The starting design is a nanobody modelled against a single domain-containing protein from Lamiinae, with its CDR3 loop lying along one of the target's strands.

Target sequence: MLICKFILVGKTHCYSEITGLMEKGEEISLEGQCRKATCGENGKIIIRKCKNIPISPCGIVAADFTEPFPLCCPHPKLCSKNNN

Starting nanobody: QVQLVESGGGSVQAGGSLRLSCAASGKTFSIYAMGWFRQAPGKEREGVAALFVGSGRTYYADSVKGRFTVSLDNAKNTVYLQMNSLKPEDTALYYCAAKTRTDDDDAIIINEFYWGQGTQVTVSA

Modelled complex:
Amino acid sequence: MLICKFILVGKTHCYSEITGLMEKGEEISLEGQCRKATCGENGKIIIRKCKNIPISPCGIVAADFTEPFPLCCPHPKLCSKNNN
Amino acid sequence: QVQLVESGGGSVQAGGSLRLSCAASGKTFSIYAMGWFRQAPGKEREGVAALFVGSGRTYYADSVKGRFTVSLDNAKNTVYLQMNSLKPEDTALYYCAAKTRTDDDDAIIINEFYWGQGTQVTVSA
Repeated sequence: MLICKFILVGKTHCYSEITGLMEKGEEISLEGQCRKATCGENGKIIIRKCKNIPISPCGIVAADFTEPFPLCCPHPKLCSKNNN
Repeated sequence: QVQLVESGGGSVQAGGSLRLSCAASGKTFSIYAMGWFRQAPGKEREGVAALFVGSGRTYYADSVKGRFTVSLDNAKNTVYLQMNSLKPEDTALYYCAAKTRTDDDDAIIINEFYWGQGTQVTVSA
């Protein structure tokens, strides 16, 4: 069973200690971390992270871990048209 | 890049033991997992044993559990396969494999295995 994971990883599944077992084409949200994992070809896993955000003169909207990636990511706050 | 070089293969009688070695070089800091695969003539390549570098957890094929042991020497960037109580059905070309992890600004990428050229193990009755 366990060594079949390595064979299955190459054909129909991906495996990592971060994501556990994934089916090819599956995407899962790592909600506690605001990340999304995708299982691709040949057992390749891509875990997307929030991008670094530029400094905004009006500040930053903080991370919201109640939302799925990428909505959970922090982002620059847009300045109000009526405020300076 | 990672390069893998196996050694330690050979011929033994059934019941004997062999120890395979696989030395890694290159960007060894990126290695996430290492393992051993084997392929007998006319059969598909099958996983034998694996070790995850971070956790230290090991995994074995049912056919070798209790007889084979995988271990890692981090100082030498070398993984070993101790094979005891060998059987004729263990005869195969044994491959070392490594899986790397790349971490950049936008993503963590866990790549497919890098492979060595293999080392032959032959077990006679």

All structures and binding outcomes here come from computation rather than measurement. Residues are numbered sequentially along each chain, not by an antibody scheme.

In CDR3, Asp106, Ile108 and Ile110 pair backbone to backbone with the target's Lys49, Ile47 and Ile45, while the binder's Ile109 rests against target Lys44. Tyr32 in CDR1, with Phe52 and Ser55 in CDR2, meets a second target patch running from Tyr15 to Glu17. The binder's Phe37, Ala50 and Phe113 gather around target Phe6. Each variant is built from and compared with the reference, meaning the best design so far.

Q: What does D105G/A107G do in CDR3?

A: Predicted affinity is far lower, and the starting design remains the reference. The binder's Ala107 lies against target Arg48, while its Asp105 only grazes target Lys49 and Cys50. With both turned to glycine, the nanobody cannot be placed reliably. Added flexibility may loosen the stretch that pairs with the target strand, though neither mutation is tested alone.

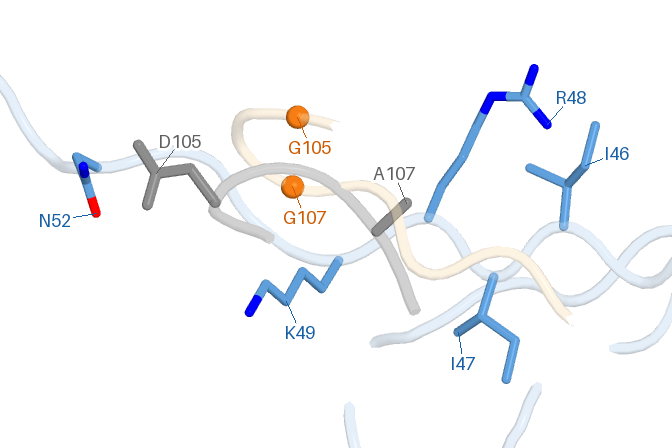
D105G/A107G beside target Ile46 to Lys49 and Asn52, with old side chains in gray, new ones in orange and target residues in blue. Here and below, any dashes link polar atoms that lie close in one sampled model; the description keeps to bonds found in a majority of the models.

Q: How does K99A/D104G, also in CDR3, compare?

A: It leaves predicted affinity about the same and is not kept. Alanine gives up Lys99's hydrogen bond to the backbone of target Gly43, whereas Gly104 preserves the backbone bond to target Lys49. New contacts may compensate: binder Ile110 meets target Ser16, and binder Asn111 bonds to the backbone of target Tyr15 and Gly43.

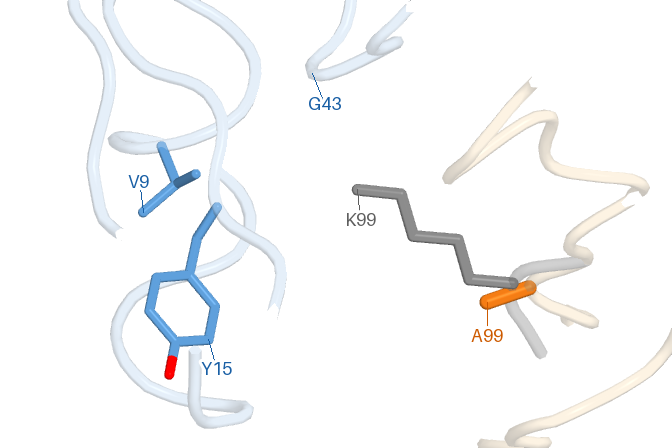
K99A with target Val9, Tyr15 and Gly43.

Q: What happens with the larger side chains of A107L/I110F?

A: This variant has far lower predicted affinity and is set aside. In the reference, binder Ala107 touches target Arg48, and binder Ile110 pairs with the backbone of target Ile45. The variant has no dependable binding arrangement to inspect. Extra bulk could obstruct the close approach that backbone pairing needs.

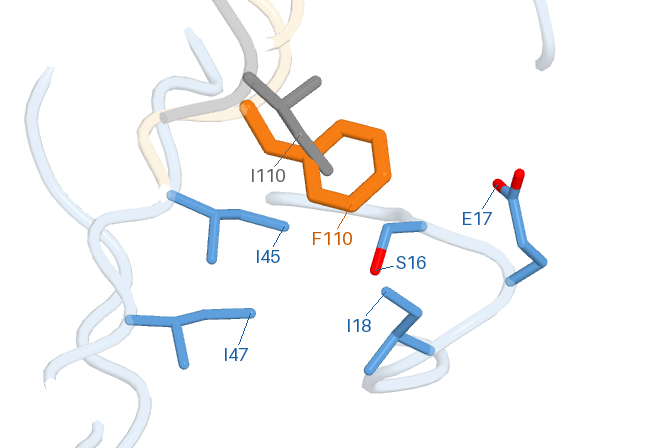
I110F among target Ser16, Glu17, Ile18, Ile45 and Ile47.

Q: What is the effect of Y59M in CDR2?

A: Predicted affinity is higher, and this variant becomes the reference. Tyr59 leans on target Leu2, while the slimmer, more flexible methionine finds no consistent partner in this model. These contacts do not explain the gain.

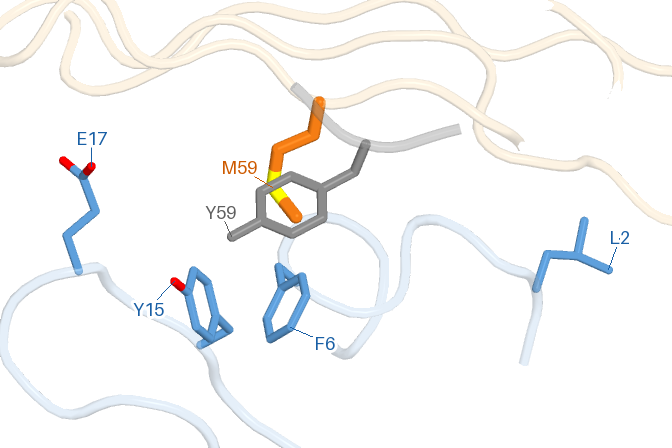
Y59M with target Leu2, Phe6, Tyr15 and Glu17.

Q: How does F52L/A107S, spanning CDR2 and CDR3, fare?

A: It comes out lower in predicted affinity and is dropped. The ring of binder Phe52 sits against target Tyr15 and Glu17, and leucine holds neither. The binder's Tyr32 and Ser55 also lose their hold on that patch. Ser107, like the alanine in this reference, only skims target Ile46 to Lys49, so the missing ring is the likelier cause.

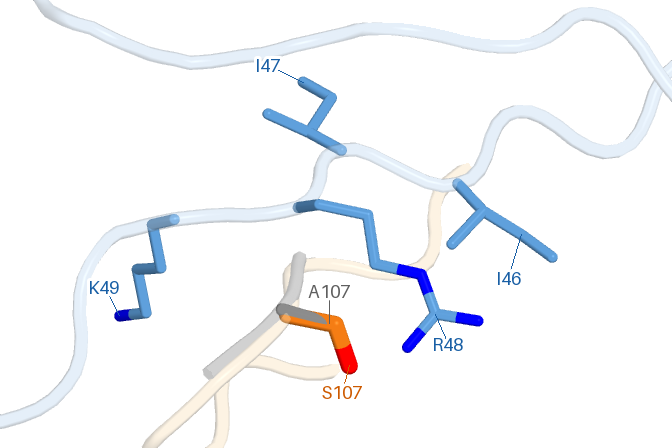
A107S alongside target Ile46, Ile47, Arg48 and Lys49.

Q: What about A107Y/I109V in CDR3?

A: Predicted affinity is lower, so the reference stands. Tyr107 gains packing against target Ile46, and Val109 still reaches target Lys44. The binder's Ile110 and Asn111 add contacts too, but its Tyr32 leaves target Ser16 and Glu17, and its Phe52 leaves target Tyr15. Losses on that patch may outweigh the gains in CDR3.

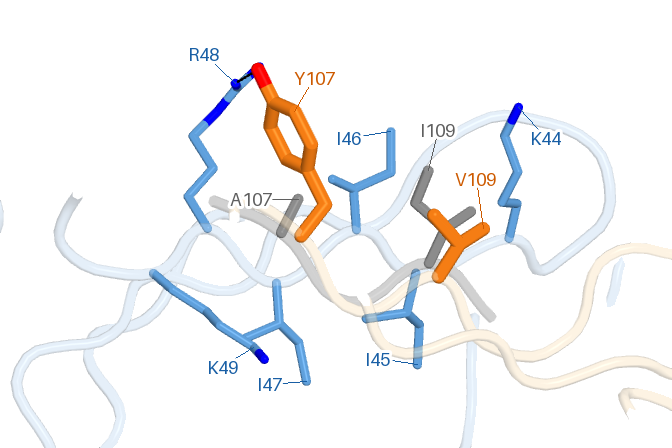
A107Y/I109V along the target stretch from Lys44 to Lys49.

Q: What follows from lengthening a CDR3 acid with D103E?

A: Predicted affinity is essentially unchanged, and Asp103 stays. The aspartate has no lasting contact in this reference, whereas glutamate lies against target Lys49 and forms a salt bridge with it. Binder Glu44 also pairs with target Lys11. Such surface charge pairs may add little because water already solvates both partners well.

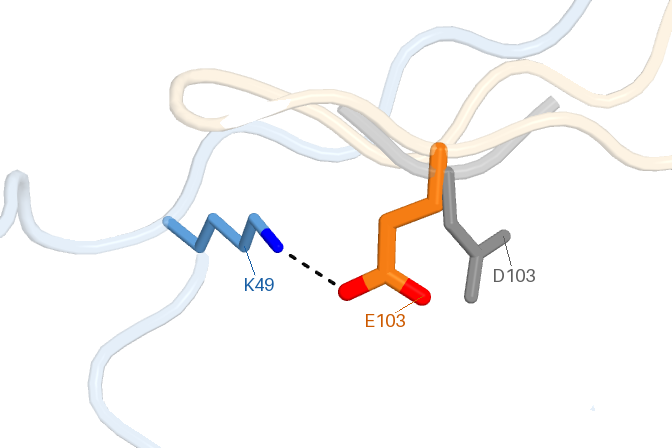
D103E next to target Lys49.

Q: What does S55G do in CDR2?

A: The mutation lowers predicted affinity and is not retained. Ser55 hydrogen-bonds to target Glu17, while glycine, lacking the hydroxyl, makes no stable contact. The lost bond is a plausible cause, although a looser loop could contribute.

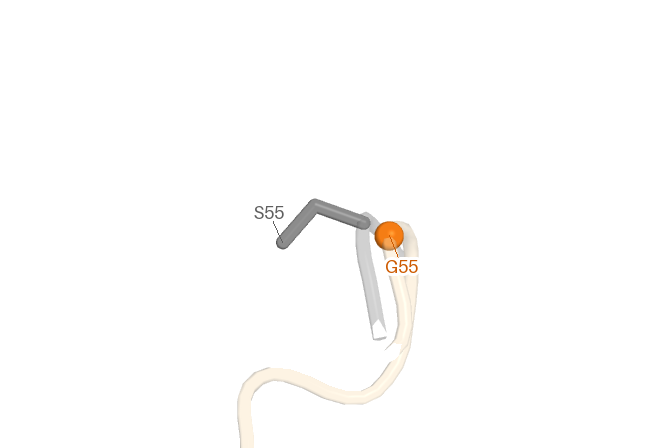
S55G, with the old binder laid onto the new pose and no target residue near enough to draw.

Q: Where does F52L/R101Q, in CDR2 and CDR3, leave the design?

A: Its predicted affinity is lower, and the reference is unchanged. Arg101 only brushes target Ile18, so glutamine has little contact to lose. Leu52 again lets go of target Tyr15 and Glu17, and the binder's Tyr32 and Ser55 again lose their contacts. The same pattern in both F52L variants suggests that the aromatic ring helps seat its neighbours.

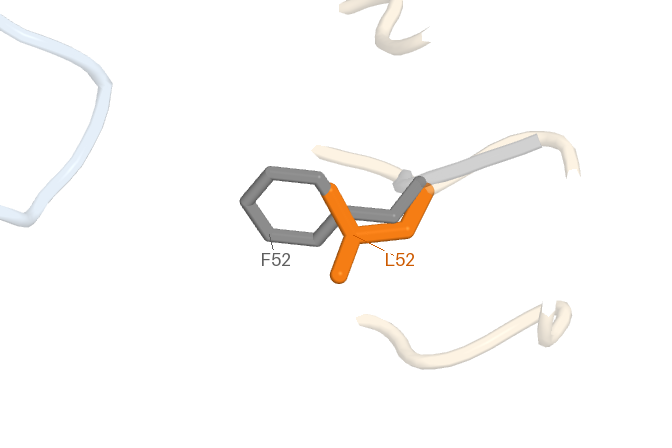
F52L, with the old binder overlaid on the new pose and no target residue within drawing distance.

Q: What results from K99R/F113N, at opposite ends of CDR3?

A: The pair gives higher predicted affinity and joins Y59M in the reference. Before the change, Lys99 hydrogen-bonds to the backbone of target Tyr15; arginine, with its broad guanidinium group, bonds to the backbone of both target Tyr15 and Gly43. Asn113 gives up Phe113's packing against target Ile7 and Leu8. The wider bonding may help, but the effects of the two mutations cannot be separated.

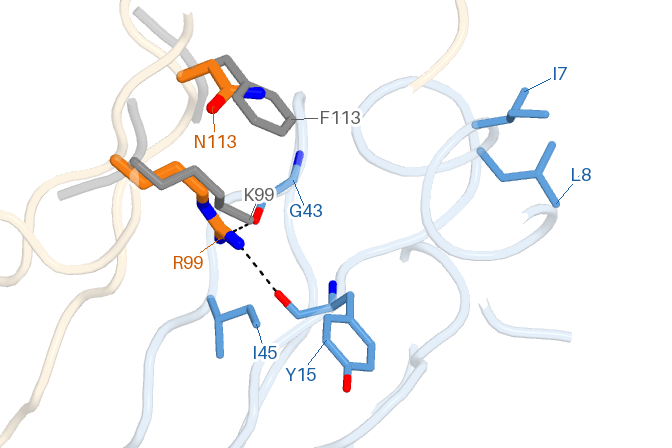
K99R/F113N with target Ile7, Leu8, Tyr15, Gly43 and Ile45.

Q: How does removing a CDR3 charge with D105Q play out?

A: Predicted affinity holds about level, and the mutation is not adopted. Glutamine hydrogen-bonds to target Asn52 just as aspartate does, suggesting that this contact needs no negative charge. Binder Asp103 picks up a salt bridge to target Lys49 without evident benefit.

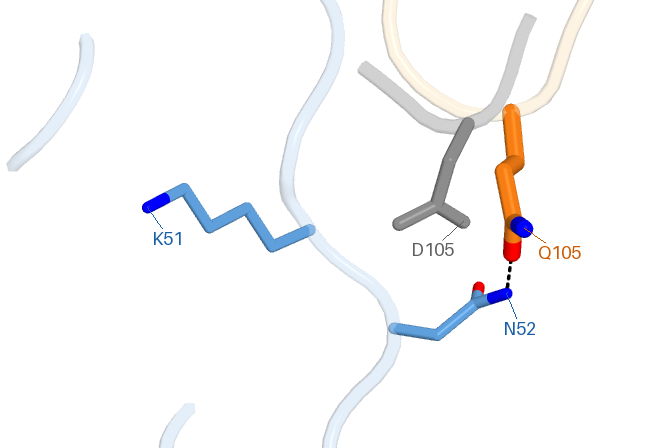
D105Q near target Lys51 and Asn52.

Q: What does R99Q/I109A do in the same loop?

A: Lower predicted affinity results, so Arg99 and Ile109 stay. Gln99 merely grazes target Tyr15 and Gly43, losing arginine's hydrogen bonds, and Ala109 loses isoleucine's packing against target Lys44. Either loss could matter. New contacts from binder Asp103 and Ala107 to target Lys49 and Arg48 apparently fail to compensate.

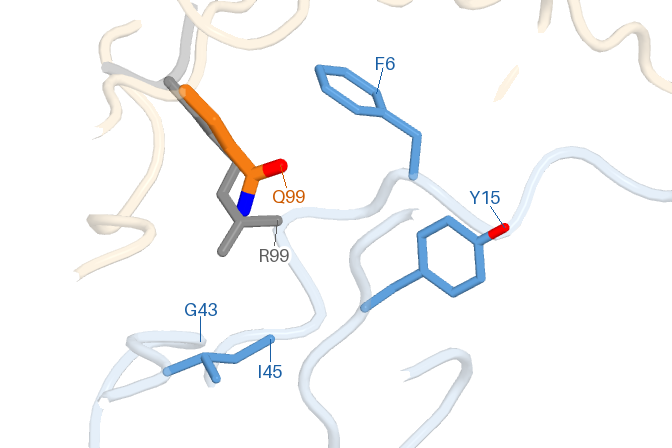
R99Q with target Phe6, Tyr15, Gly43 and Ile45.

Q: How does CDR3 respond to D106W?

A: There is no clear change in predicted affinity, and Asp106 remains. Tryptophan keeps the backbone pairing with target Lys49 but lies against target Ile46 and Arg48 instead of Lys51. The binder's Phe37 and Asp103 gain contacts, while its Asp105 loses the bond to target Asn52. That such different side chains perform alike suggests the backbone matters most here.

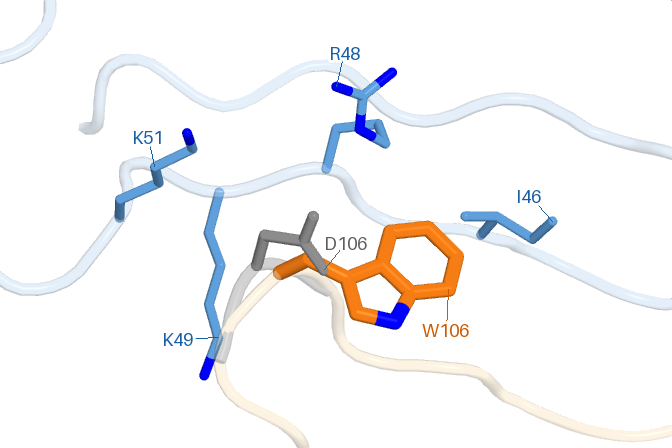
D106W among target Ile46, Arg48, Lys49 and Lys51.

Q: What happens with I110G in CDR3?

A: Predicted affinity is far lower, and the variant is discarded. Ile110 both pairs with the backbone of target Ile45 and nestles against that residue; with glycine, no trustworthy placement emerges. Glycine can still make backbone bonds, so isoleucine probably contributes through its hydrophobic fit and its preference for an extended strand.

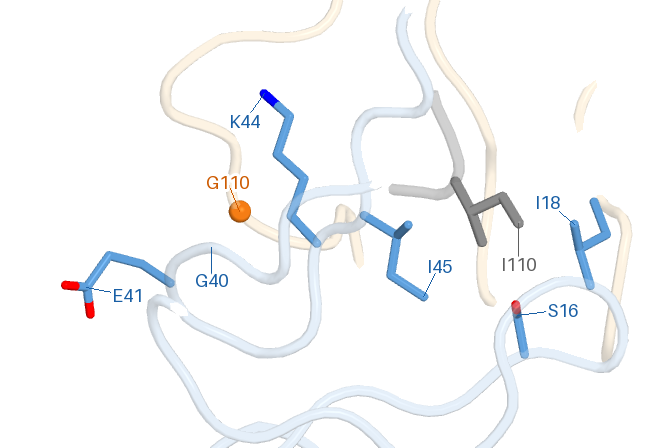
I110G laid onto the earlier design's pose, with target Ser16, Ile18, Lys44 and Ile45 among the residues drawn.

Q: And N111G, one position along?

A: This mutation gives lower predicted affinity and is left out. Asparagine and glycine both make only glancing contact with target Lys44, so direct contacts do not explain the result. Elsewhere, binder Phe37 reaches target Ile7 and binder Asp105 loses target Asn52, which may reflect a change in how the loop sits.

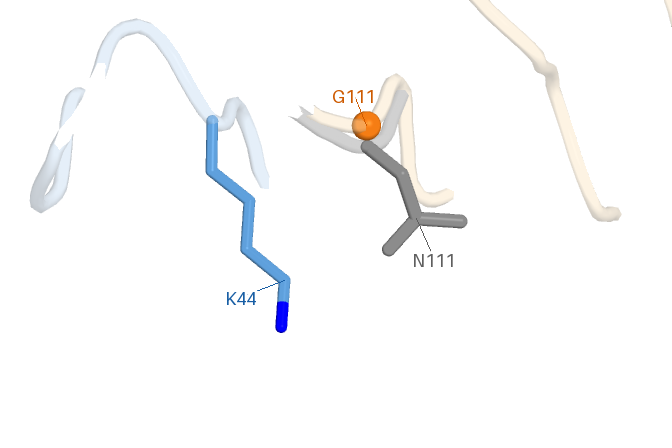
N111G beside target Lys44.

Q: What do the polar substitutions I108R/I110Q do in CDR3?

A: They leave predicted affinity far lower and are not carried forward. Both isoleucines pair with the target strand, with Ile108 resting on target Ile47 and Lys49, and Ile110 on target Ile45. The variant yields no reliable bound model. Long polar side chains are probably a poor match for these hydrophobic contacts, though either mutation might account for the drop.

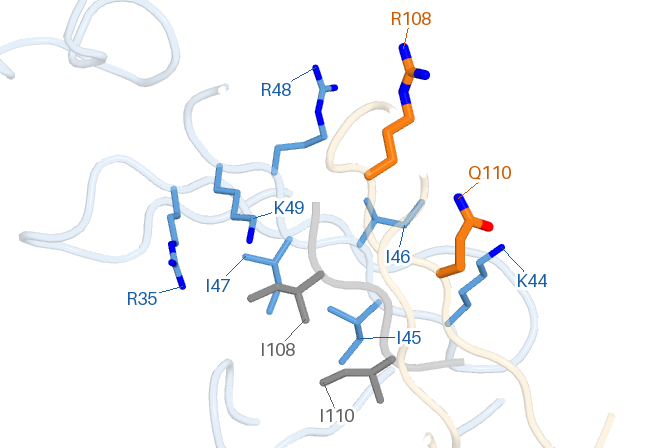
I108R/I110Q laid onto the earlier design's pose, with target Arg35 and Lys44 to Lys49.

Q: Which design is best overall?

A: It is Y59M/K99R/F113N, whose predicted affinity is far higher than the starting design's. Confidence in its modelled interface is moderate. In that model, binder Met59 lies against target Tyr15, and binder Arg57 forms a salt bridge with target Glu17.

Final nanobody: QVQLVESGGGSVQAGGSLRLSCAASGKTFSIYAMGWFRQAPGKEREGVAALFVGSGRTMYADSVKGRFTVSLDNAKNTVYLQMNSLKPEDTALYYCAARTRTDDDDAIIINENYWGQGTQVTVSA

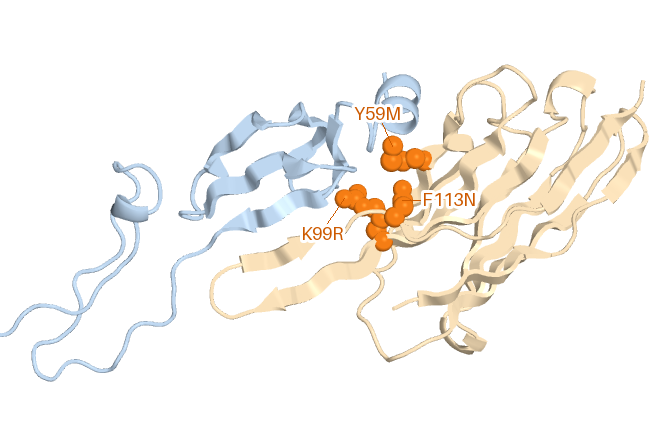
The whole final complex, with the target pale blue, the binder pale orange and the Y59M/K99R/F113N side chains as orange spheres.

Q: What does this target want from a binder?

A: The predictions favor a CDR3 whose backbone at 106, 108 and 110 pairs with target Lys49, Ile47 and Ile45, with isoleucines at binder positions 108 to 110. The evidence is strongest for Ile110. Around target Tyr15 to Glu17, they favor the binder's aromatic Tyr32 and Phe52 and the hydroxyl of its Ser55. Methionine is preferred to tyrosine at binder position 59, and the combination of Arg99 and Asn113 to the original pair.

Binder positions 103 to 106 appear more tolerant, though added contacts there bring no clear predicted gain. The predictions argue against glycine at binder positions 55, 110 or 111, or at 105 and 107 together. They also disfavor the combinations tried that remove the ring at 52, enlarge 107, shorten 109, or replace Ile108 or Ile110 with something bulkier or polar.